# Designing a minibinder against an Agenet domain-containing protein

The binder covers a surface of strands and loops on an Agenet domain-containing protein from Myrtoideae. The strands supply aromatic side chains, while the loops mix acidic residues with leucines and small polar groups.

Target sequence: MRFLPGQEVEIASKEEGLIGSYYVATIVKYIQNEFYLVQYKELLREDESGPLTEVIRGEDIRPTPPAKSLPTAAGFAMLDRVDALYNDGWWTGRITGKEGSTYIVHFENSGERLAFLDSDLRMHLEWINSNWIATTRRRTLLPQKQNID

Starting binder, a helical protein of 94 residues: MDFEAILEDVRRRLARMDAGDSQARRRLLQEFARRMEEIFSGPLSPEQQERLEDALDRVLELVREFKRRHGLELFAAIFRRIIRRYRRRLRAQQ

Here is the predicted structure of the unmutated complex.
Amino acid sequence: MRFLPGQEVEIASKEEGLIGSYYVATIVKYIQNEFYLVQYKELLREDESGPLTEVIRGEDIRPTPPAKSLPTAAGFAMLDRVDALYNDGWWTGRITGKEGSTYIVHFENSGERLAFLDSDLRMHLEWINSNWIATTRRRTLLPQKQNID
Amino acid sequence: MDFEAILEDVRRRLARMDAGDSQARRRLLQEFARRMEEIFSGPLSPEQQERLEDALDRVLELVREFKRRHGLELFAAIFRRIIRRYRRRLRAQQ
Repeated sequence: MRFLPGQEVEIASKEEGLIGSYYVATIVKYIQNEFYLVQYKELLREDESGPLTEVIRGEDIRPTPPAKSLPTAAGFAMLDRVDALYNDGWWTGRITGKEGSTYIVHFENSGERLAFLDSDLRMHLEWINSNWIATTRRRTLLPQKQNID
Repeated sequence: MDFEAILEDVRRRLARMDAGDSQARRRLLQEFARRMEEIFSGPLSPEQQERLEDALDRVLELVREFKRRHGLELFAAIFRRIIRRYRRRLRAQQ
């Protein structure tokens, strides 16, 4: 699949150590060998002279997620995998609480629990082989007492 | 409100990090942002505001040094964005 100039995309941060985060960018141009020049929406160059640009391999680029990822009137359920809008990027975590329209999201990698409005959340979807795949809700593993031996 | 402890923690963690410590970078970003939110949840005296602004500038310098050493452009850009957001919030309180 080729991305087109001007297309809004999301960058998966694998090499930068930010697994489970997505940052919005626009395709500037195709270069070659599945590499693209992208321009980030919210991130700036070090000297702040303009938007950060990077050369990124296409396998680290995905399209904008479909509208079905957006919150509905039914909201989110406990343990749903969600992306939270956090520090101008989408960070994957799980719903572990709710109070009104505010959800508590737990981020496994850091152990942090933070509150988000439903408007700052979306269902987490995976982009695999040019398809959006919903992640199966993880079963809640309650401590199980089992006879050992 | 121990801004120097936050600065020293960032310095220590960045100094220990290498390019293969991807999860450590994510944890640092999230924990830094959480600590900043905790600080901004309460009132800050004018003296505390000045010390926090200085601490944020020094953290920015640490991020720039880290980027020069390791190149990790996206991580550095995200960290700078977080720092700039809180500097902006701090100045809006003045």

Binder helix 2 lies across target Y86, W91 and F107. Helix 4 meets target Y23, Y40 and L43, with acidic target residues such as E42 and D88 nearby. All structures and effects on binding here are predictions from modelled interfaces, not measurements.

Each step is compared with the baseline, the best design so far. Substitutions always belong to the binder, and target residues are marked as such.

1. What does I78G+R85N do in helix 4? Binder I78 rests against target Y23 and L43, and binder R85 forms a salt bridge with target D88. The pair is computed to be unfavorable, and the baseline stays. The variant has no reliably predicted placement, so its contacts are unknown. Glycine removes a hydrophobic side chain and tends to loosen a helix, while asparagine gives up the positive charge. Either loss could be responsible.

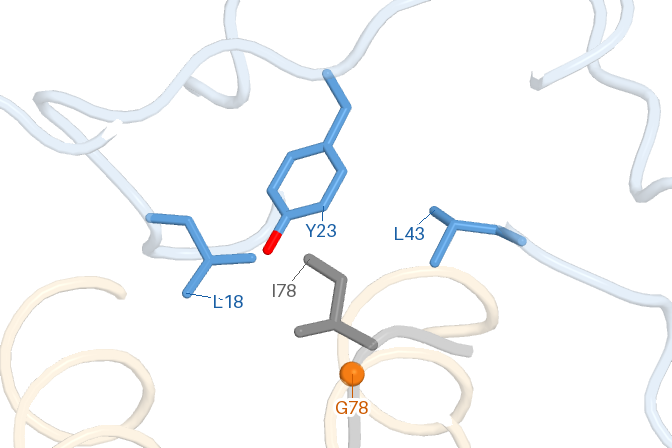
I78G overlaid on the baseline pose near target L18, Y23 and L43, with the old side chain gray, the new residue orange and target residues blue. Throughout, dashed lines are the polar contacts of just the one model drawn; a bond that most other predictions lack is treated as absent in the text.

2. How does helix 2 respond to Q23R+R27K? Binder Q23 touches target N109, and binder R27 touches target S110. The result is computed to be neutral, and neither substitution is kept. Both new side chains retain those partners, which suggests that one long polar residue can stand in for another along this loop.

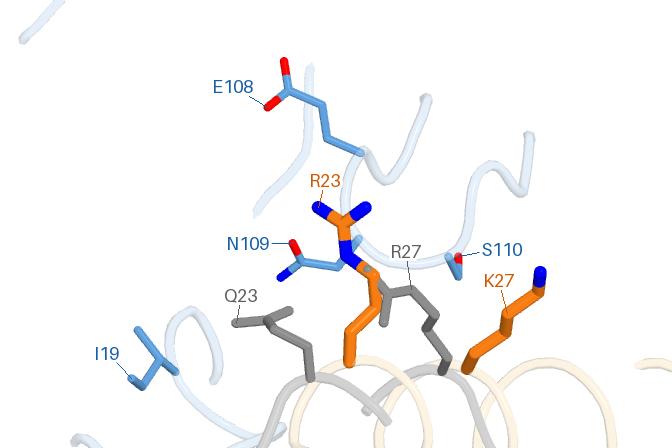
Q23R+R27K beside target I19, E108, N109 and S110.

3. What follows from L74F+A77E? Binder L74 lies against target E16 and Y40, with a backbone hydrogen bond to the former, and binder A77 meets target L43. This change is computed to be strongly unfavorable and is dropped. No dependable pose emerges. The ring may crowd its site, and the glutamate may be repelled by the acidic surface, but the two effects cannot be separated.

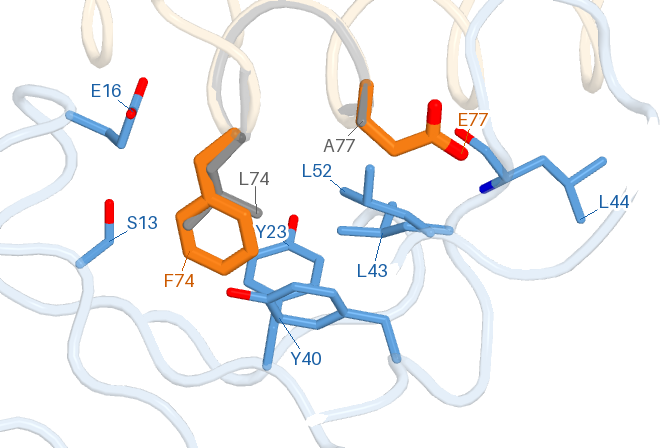
L74F+A77E overlaid on the baseline pose, with target E16, Y23, Y40, L43 and L52.

4. What is the effect of E73H+L74Y+I82N? Binder E73 contacts target L52, binder L74 contacts target E16 and Y40, and binder I82 contacts target N87. Together the substitutions are computed to be unfavorable, so the baseline holds. Where this variant sits is uncertain. A ring at binder position 74 is again a suspect, although replacing isoleucine with asparagine could also cost packing or helix stability.

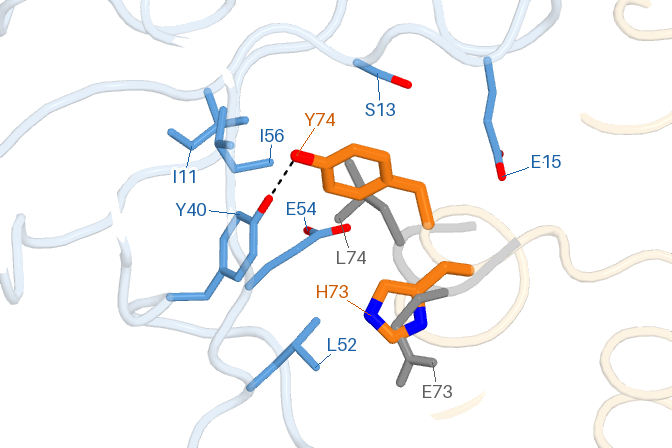
E73H+L74Y among target S13, E15, Y40, L52 and E54.

5. How does R68Y+L74K fare? Binder R68, in helix 3, has no lasting contact with the target, while binder L74 sits by target E16 and Y40. The pair is computed to be neutral and is set aside. The lysine hydrogen-bonds to target S13 and Y40 and leans on target L18, and the new tyrosine finds no steady partner. This site seems able to accommodate a flexible chain with a polar tip.

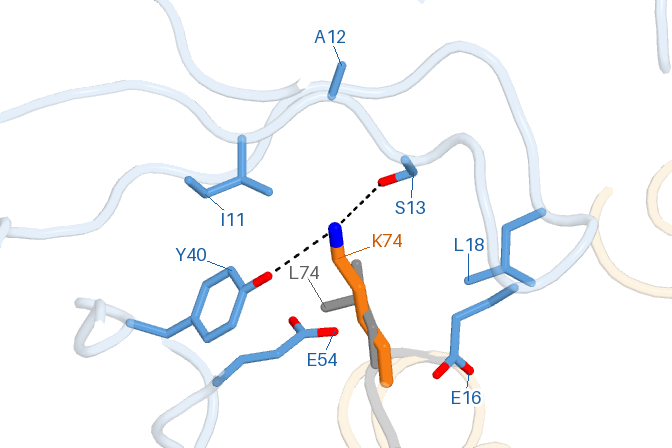
L74K with target S13, E16, L18, Y40 and E54.

6. What happens with A33L+R85Y? Binder A33 in helix 2 touches target Y86, and binder R85 pairs with target D88. Computed to be neutral, the change is not carried forward. Leucine still meets target Y86, and tyrosine trades the salt bridge for contact with target N87. Binder Q30 also loses its contacts with target Y86 and W91, so any gain in packing may be offset nearby.

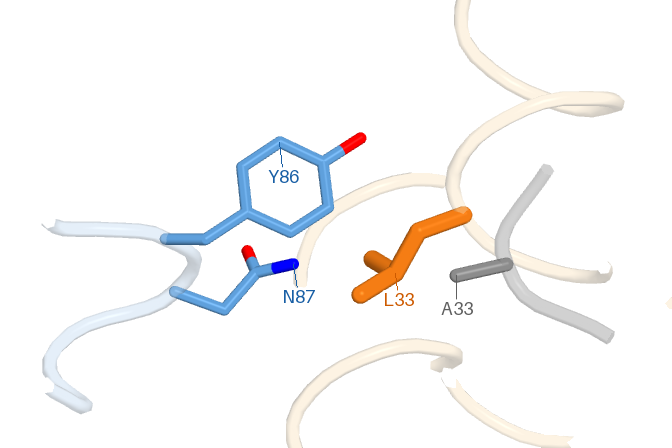
A33L next to target Y86 and N87.

7. What does R80P do on its own? Binder R80, within helix 4, hydrogen-bonds to the backbone of target L44 and lies against target E46. The substitution is computed to be strongly unfavorable and is discarded. The variant cannot be placed with confidence. Proline lacks the amide hydrogen that a helix needs, so besides removing the arginine's contacts it probably distorts a helix that carries much of the interface.

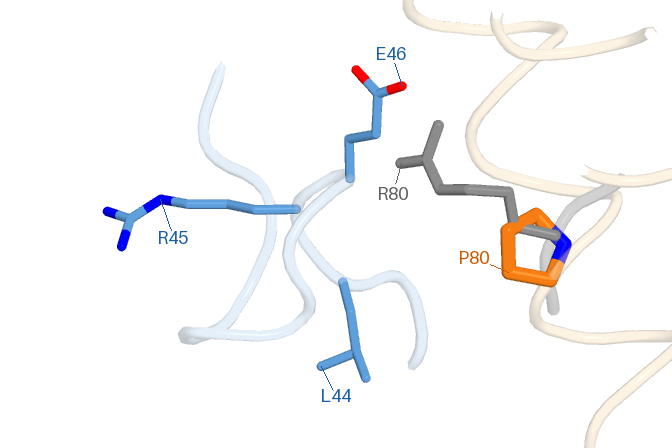
R80P overlaid on the baseline pose beside target L44, R45 and E46.

8. What comes of A33S+A77R+R81H? Binder A33 touches target Y86, binder A77 and R81 both touch target L43, and that arginine forms salt bridges with target E42 and D88. The set is computed to be favorable and becomes the baseline. Serine adds a hydrogen bond to target N87. The new arginine lies along target L43 and L52 and pairs with target E54, while histidine rests on target E42 and L43 and hydrogen-bonds to target D88. The added polar partners plausibly help, but no single substitution can take the credit.

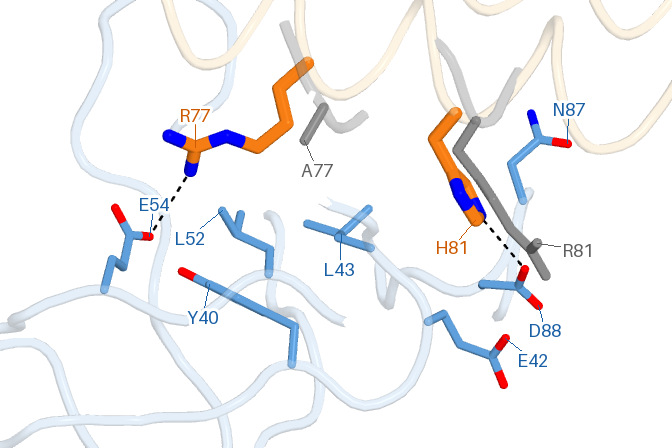
A77R+R81H with target E42, L43, L52, E54 and D88.

9. How does Q30F change the picture? In the new baseline, binder Q30 in helix 2 contacts target Y86, F107 and E112, with a hydrogen bond to target S110 and another from its backbone to target Y86. This single substitution is computed to be strongly favorable and is kept. The ring settles among target Y86, W91, F107, E112 and L114. Burying a nonpolar ring in this largely aromatic patch apparently outweighs the lost hydrogen bonds.

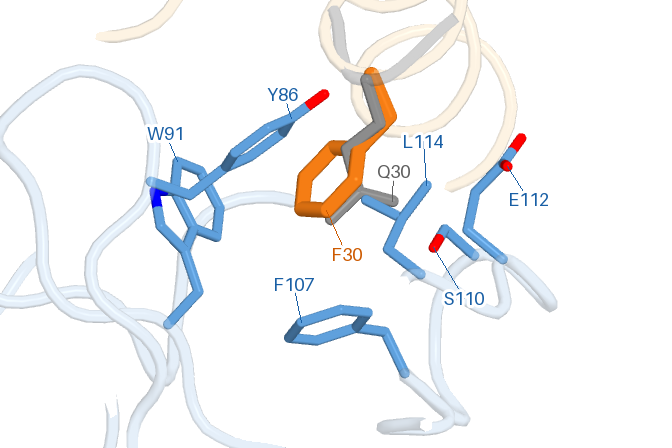
Q30F among target Y86, W91, F107, S110, E112 and L114.

10. What about F30R at the same position? Binder F30 touches the target's aromatic patch and also the acidic target E112. Arginine here is computed to be strongly unfavorable, so phenylalanine remains. The arginine gains a salt bridge to target E112 and a hydrogen bond to target S110 but loses target W91 and L114, and binder R34 gives up its own bridge to target E112. As with glutamine, polar bonds seem a poor replacement for aromatic packing.

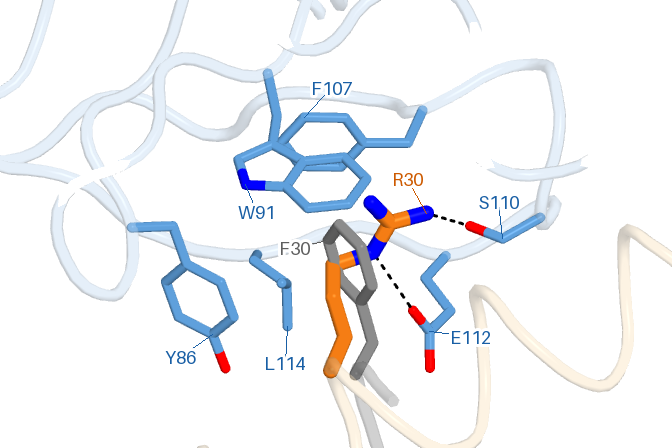
F30R with target Y86, W91, F107, S110, E112 and L114.

11. What does R16E+L74G bring? Binder R16, in helix 1, has no steady target partner. Binder L74 now touches target S13, E15 and L18, and its backbone hydrogen-bonds to target E15. The pair is computed to be favorable, and both substitutions join the baseline. Glycine keeps only the backbone bond, the glutamate makes no lasting contact, and binder H81 gains a bond to the backbone of target E42. The contacts do not clearly explain the gain. Less bulk might let helix 4 settle differently, but R16E may contribute too.

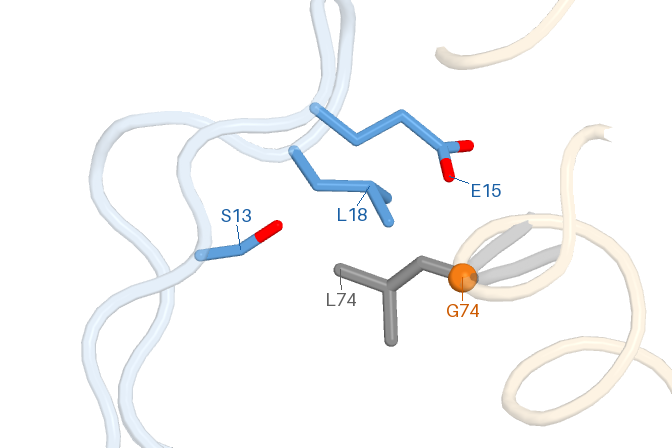
L74G beside target S13, E15 and L18.

12. How does the design take G20E+R27S? Binder G20 sits in a loop without steady target contact, and binder R27 rests on target S110. The effect is computed to be neutral, leaving the baseline unchanged. Serine hydrogen-bonds to the backbone of target S110, while binder H81 loses its bond to target E42. A long side chain appears unnecessary at binder position 27.

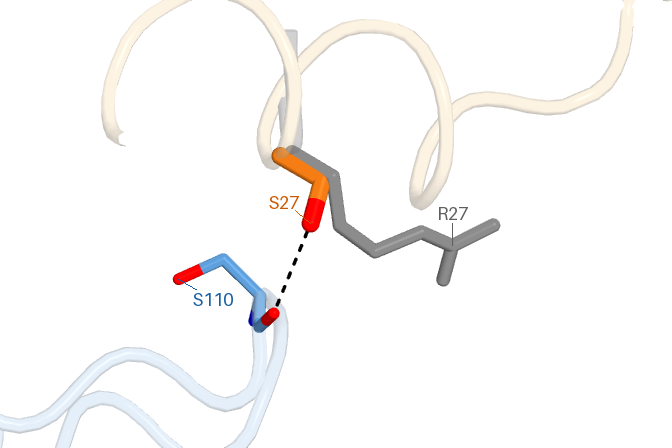
R27S next to target S110.

13. What results from S22G+R26Q in helix 2? Binder S22 touches target E16. Binder R26 hydrogen-bonds to the backbone of target G17 and I19 and lies against target W91, N109 and S110. The pair is computed to be neutral and is not adopted. Glycine only grazes the target, but glutamine keeps the arginine's packing and its bond to target G17, which may be why the charge is dispensable.

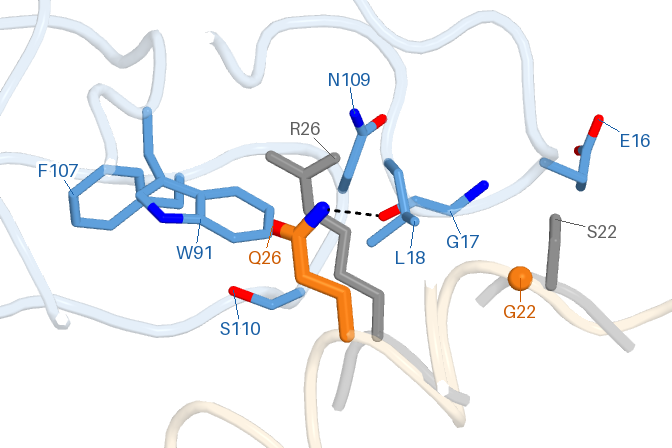
S22G+R26Q with target E16, G17, W91, N109 and S110.

14. Where does R27S+R91E lead? Binder R27 contacts target S110, while binder R91, late in helix 4, has no regular partner on the target. This combination is computed to be neutral, and the baseline stands. Here serine merely brushes target S110 and E112, the glutamate makes no steady contact, and binder F30 loses touch with target S110. Neither arginine seems to contribute much.

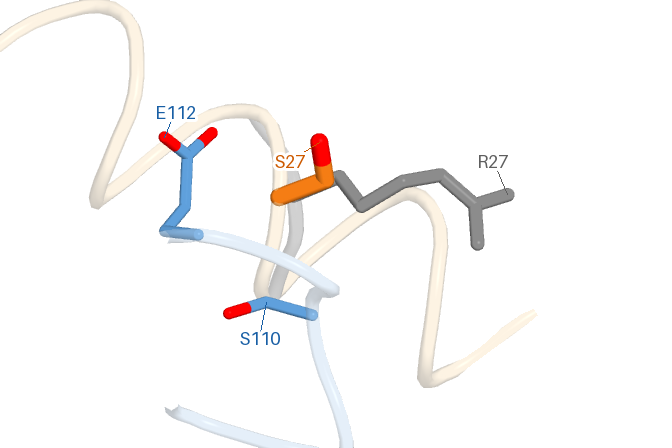
R27S near target S110 and E112.

15. How does R26Q+R85L compare? Binder R26 spans target G17, I19, W91, N109 and S110, and binder R85 has a hydrogen bond to target N87 and a salt bridge to target D88. The variant is computed to be neutral and is left behind. Glutamine preserves the packing and bonds to the backbone of target G17 and S110, while leucine simply rests on target N87. As in step 6, the salt bridge from binder position 85 looks replaceable.

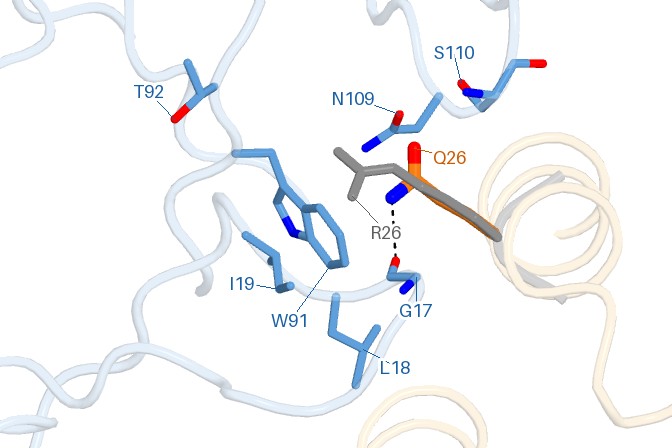
R26Q among target G17, I19, W91, N109 and S110.

16. What does G20E+R34Q+L44P do? Binder G20 and L44 are loop residues with no lasting target contact, and binder R34 in helix 2 pairs with target E112. The trio is computed to be neutral, so none is retained. Glutamine exchanges the salt bridge for contact with target L114. This proline is probably tolerated because it falls in a loop, whereas the one in step 7 interrupts an interface helix.

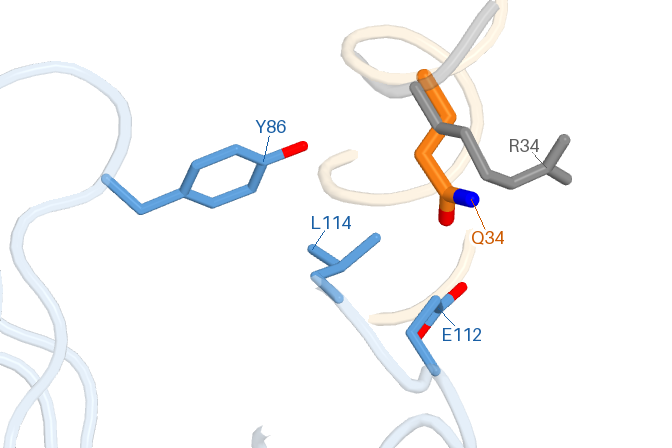
R34Q with target Y86, E112 and L114.

17. What is the effect of R26H alone? Binder R26 bonds to the backbone of target G17 and I19 and lies on target W91, N109 and S110. Histidine is computed to be neutral, and arginine stays. The ring keeps the same packing partners and hydrogen-bonds to target S110 instead. Every residue tried here preserves that packing, which suggests it matters more than any particular hydrogen bond.

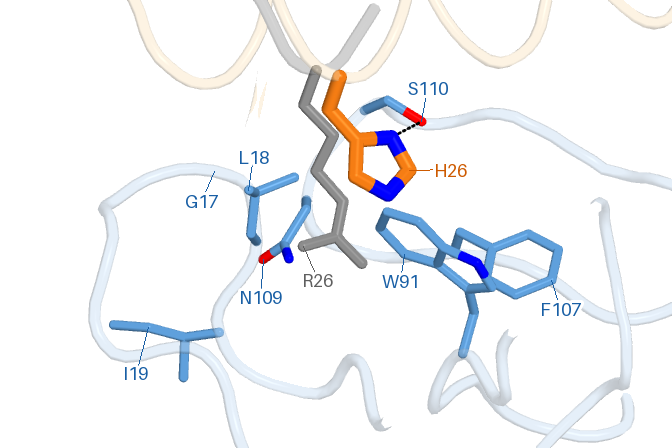
R26H beside target G17, I19, W91, N109 and S110.

The best design overall is the baseline from step 11, carrying R16E+Q30F+A33S+L74G+A77R+R81H. Relative to the start it is computed to be strongly favorable, and its interface is predicted with confidence.

Final binder: MDFEAILEDVRRRLAEMDAGDSQARRRLLFEFSRRMEEIFSGPLSPEQQERLEDALDRVLELVREFKRRHGLEGFARIFRHIIRRYRRRLRAQQ

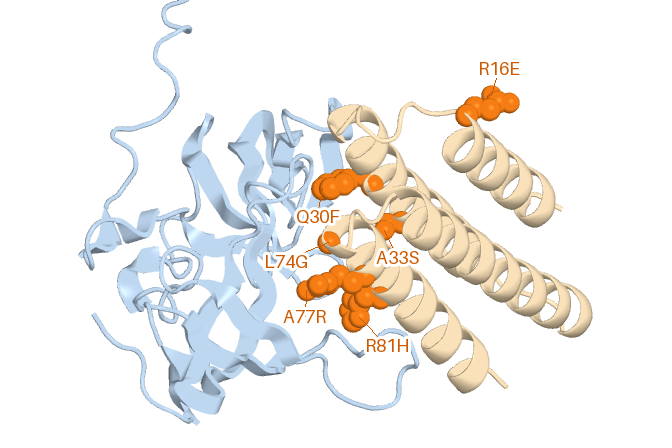
The whole final complex, with the target pale blue, the binder pale orange and the side chains that differ from the start as orange spheres.

Against this target, the predictions most clearly favor phenylalanine at binder position 30, set among target Y86, W91, F107 and L114. They also favor an unbroken helix 4, with a hydrophobic residue at binder position 78 against target L18, Y23 and W91, although that position is never varied alone. Around these contacts, a polar set is favored as a group: binder S33 for target N87, binder R77 for target E54, and binder H81 for target E42 and D88.

Binder position 74 can do its work through the backbone, so glycine suffices there. Binder position 26 accepts several polar side chains that reach target W91, and positions 27, 34 and 85 can give up their positive charge with little predicted effect. The predictions argue against glutamine or arginine at binder position 30 and proline at 80. Less certainly, since the evidence comes from combined substitutions, they also argue against aromatic rings at 74, glutamate at 77 and glycine at 78.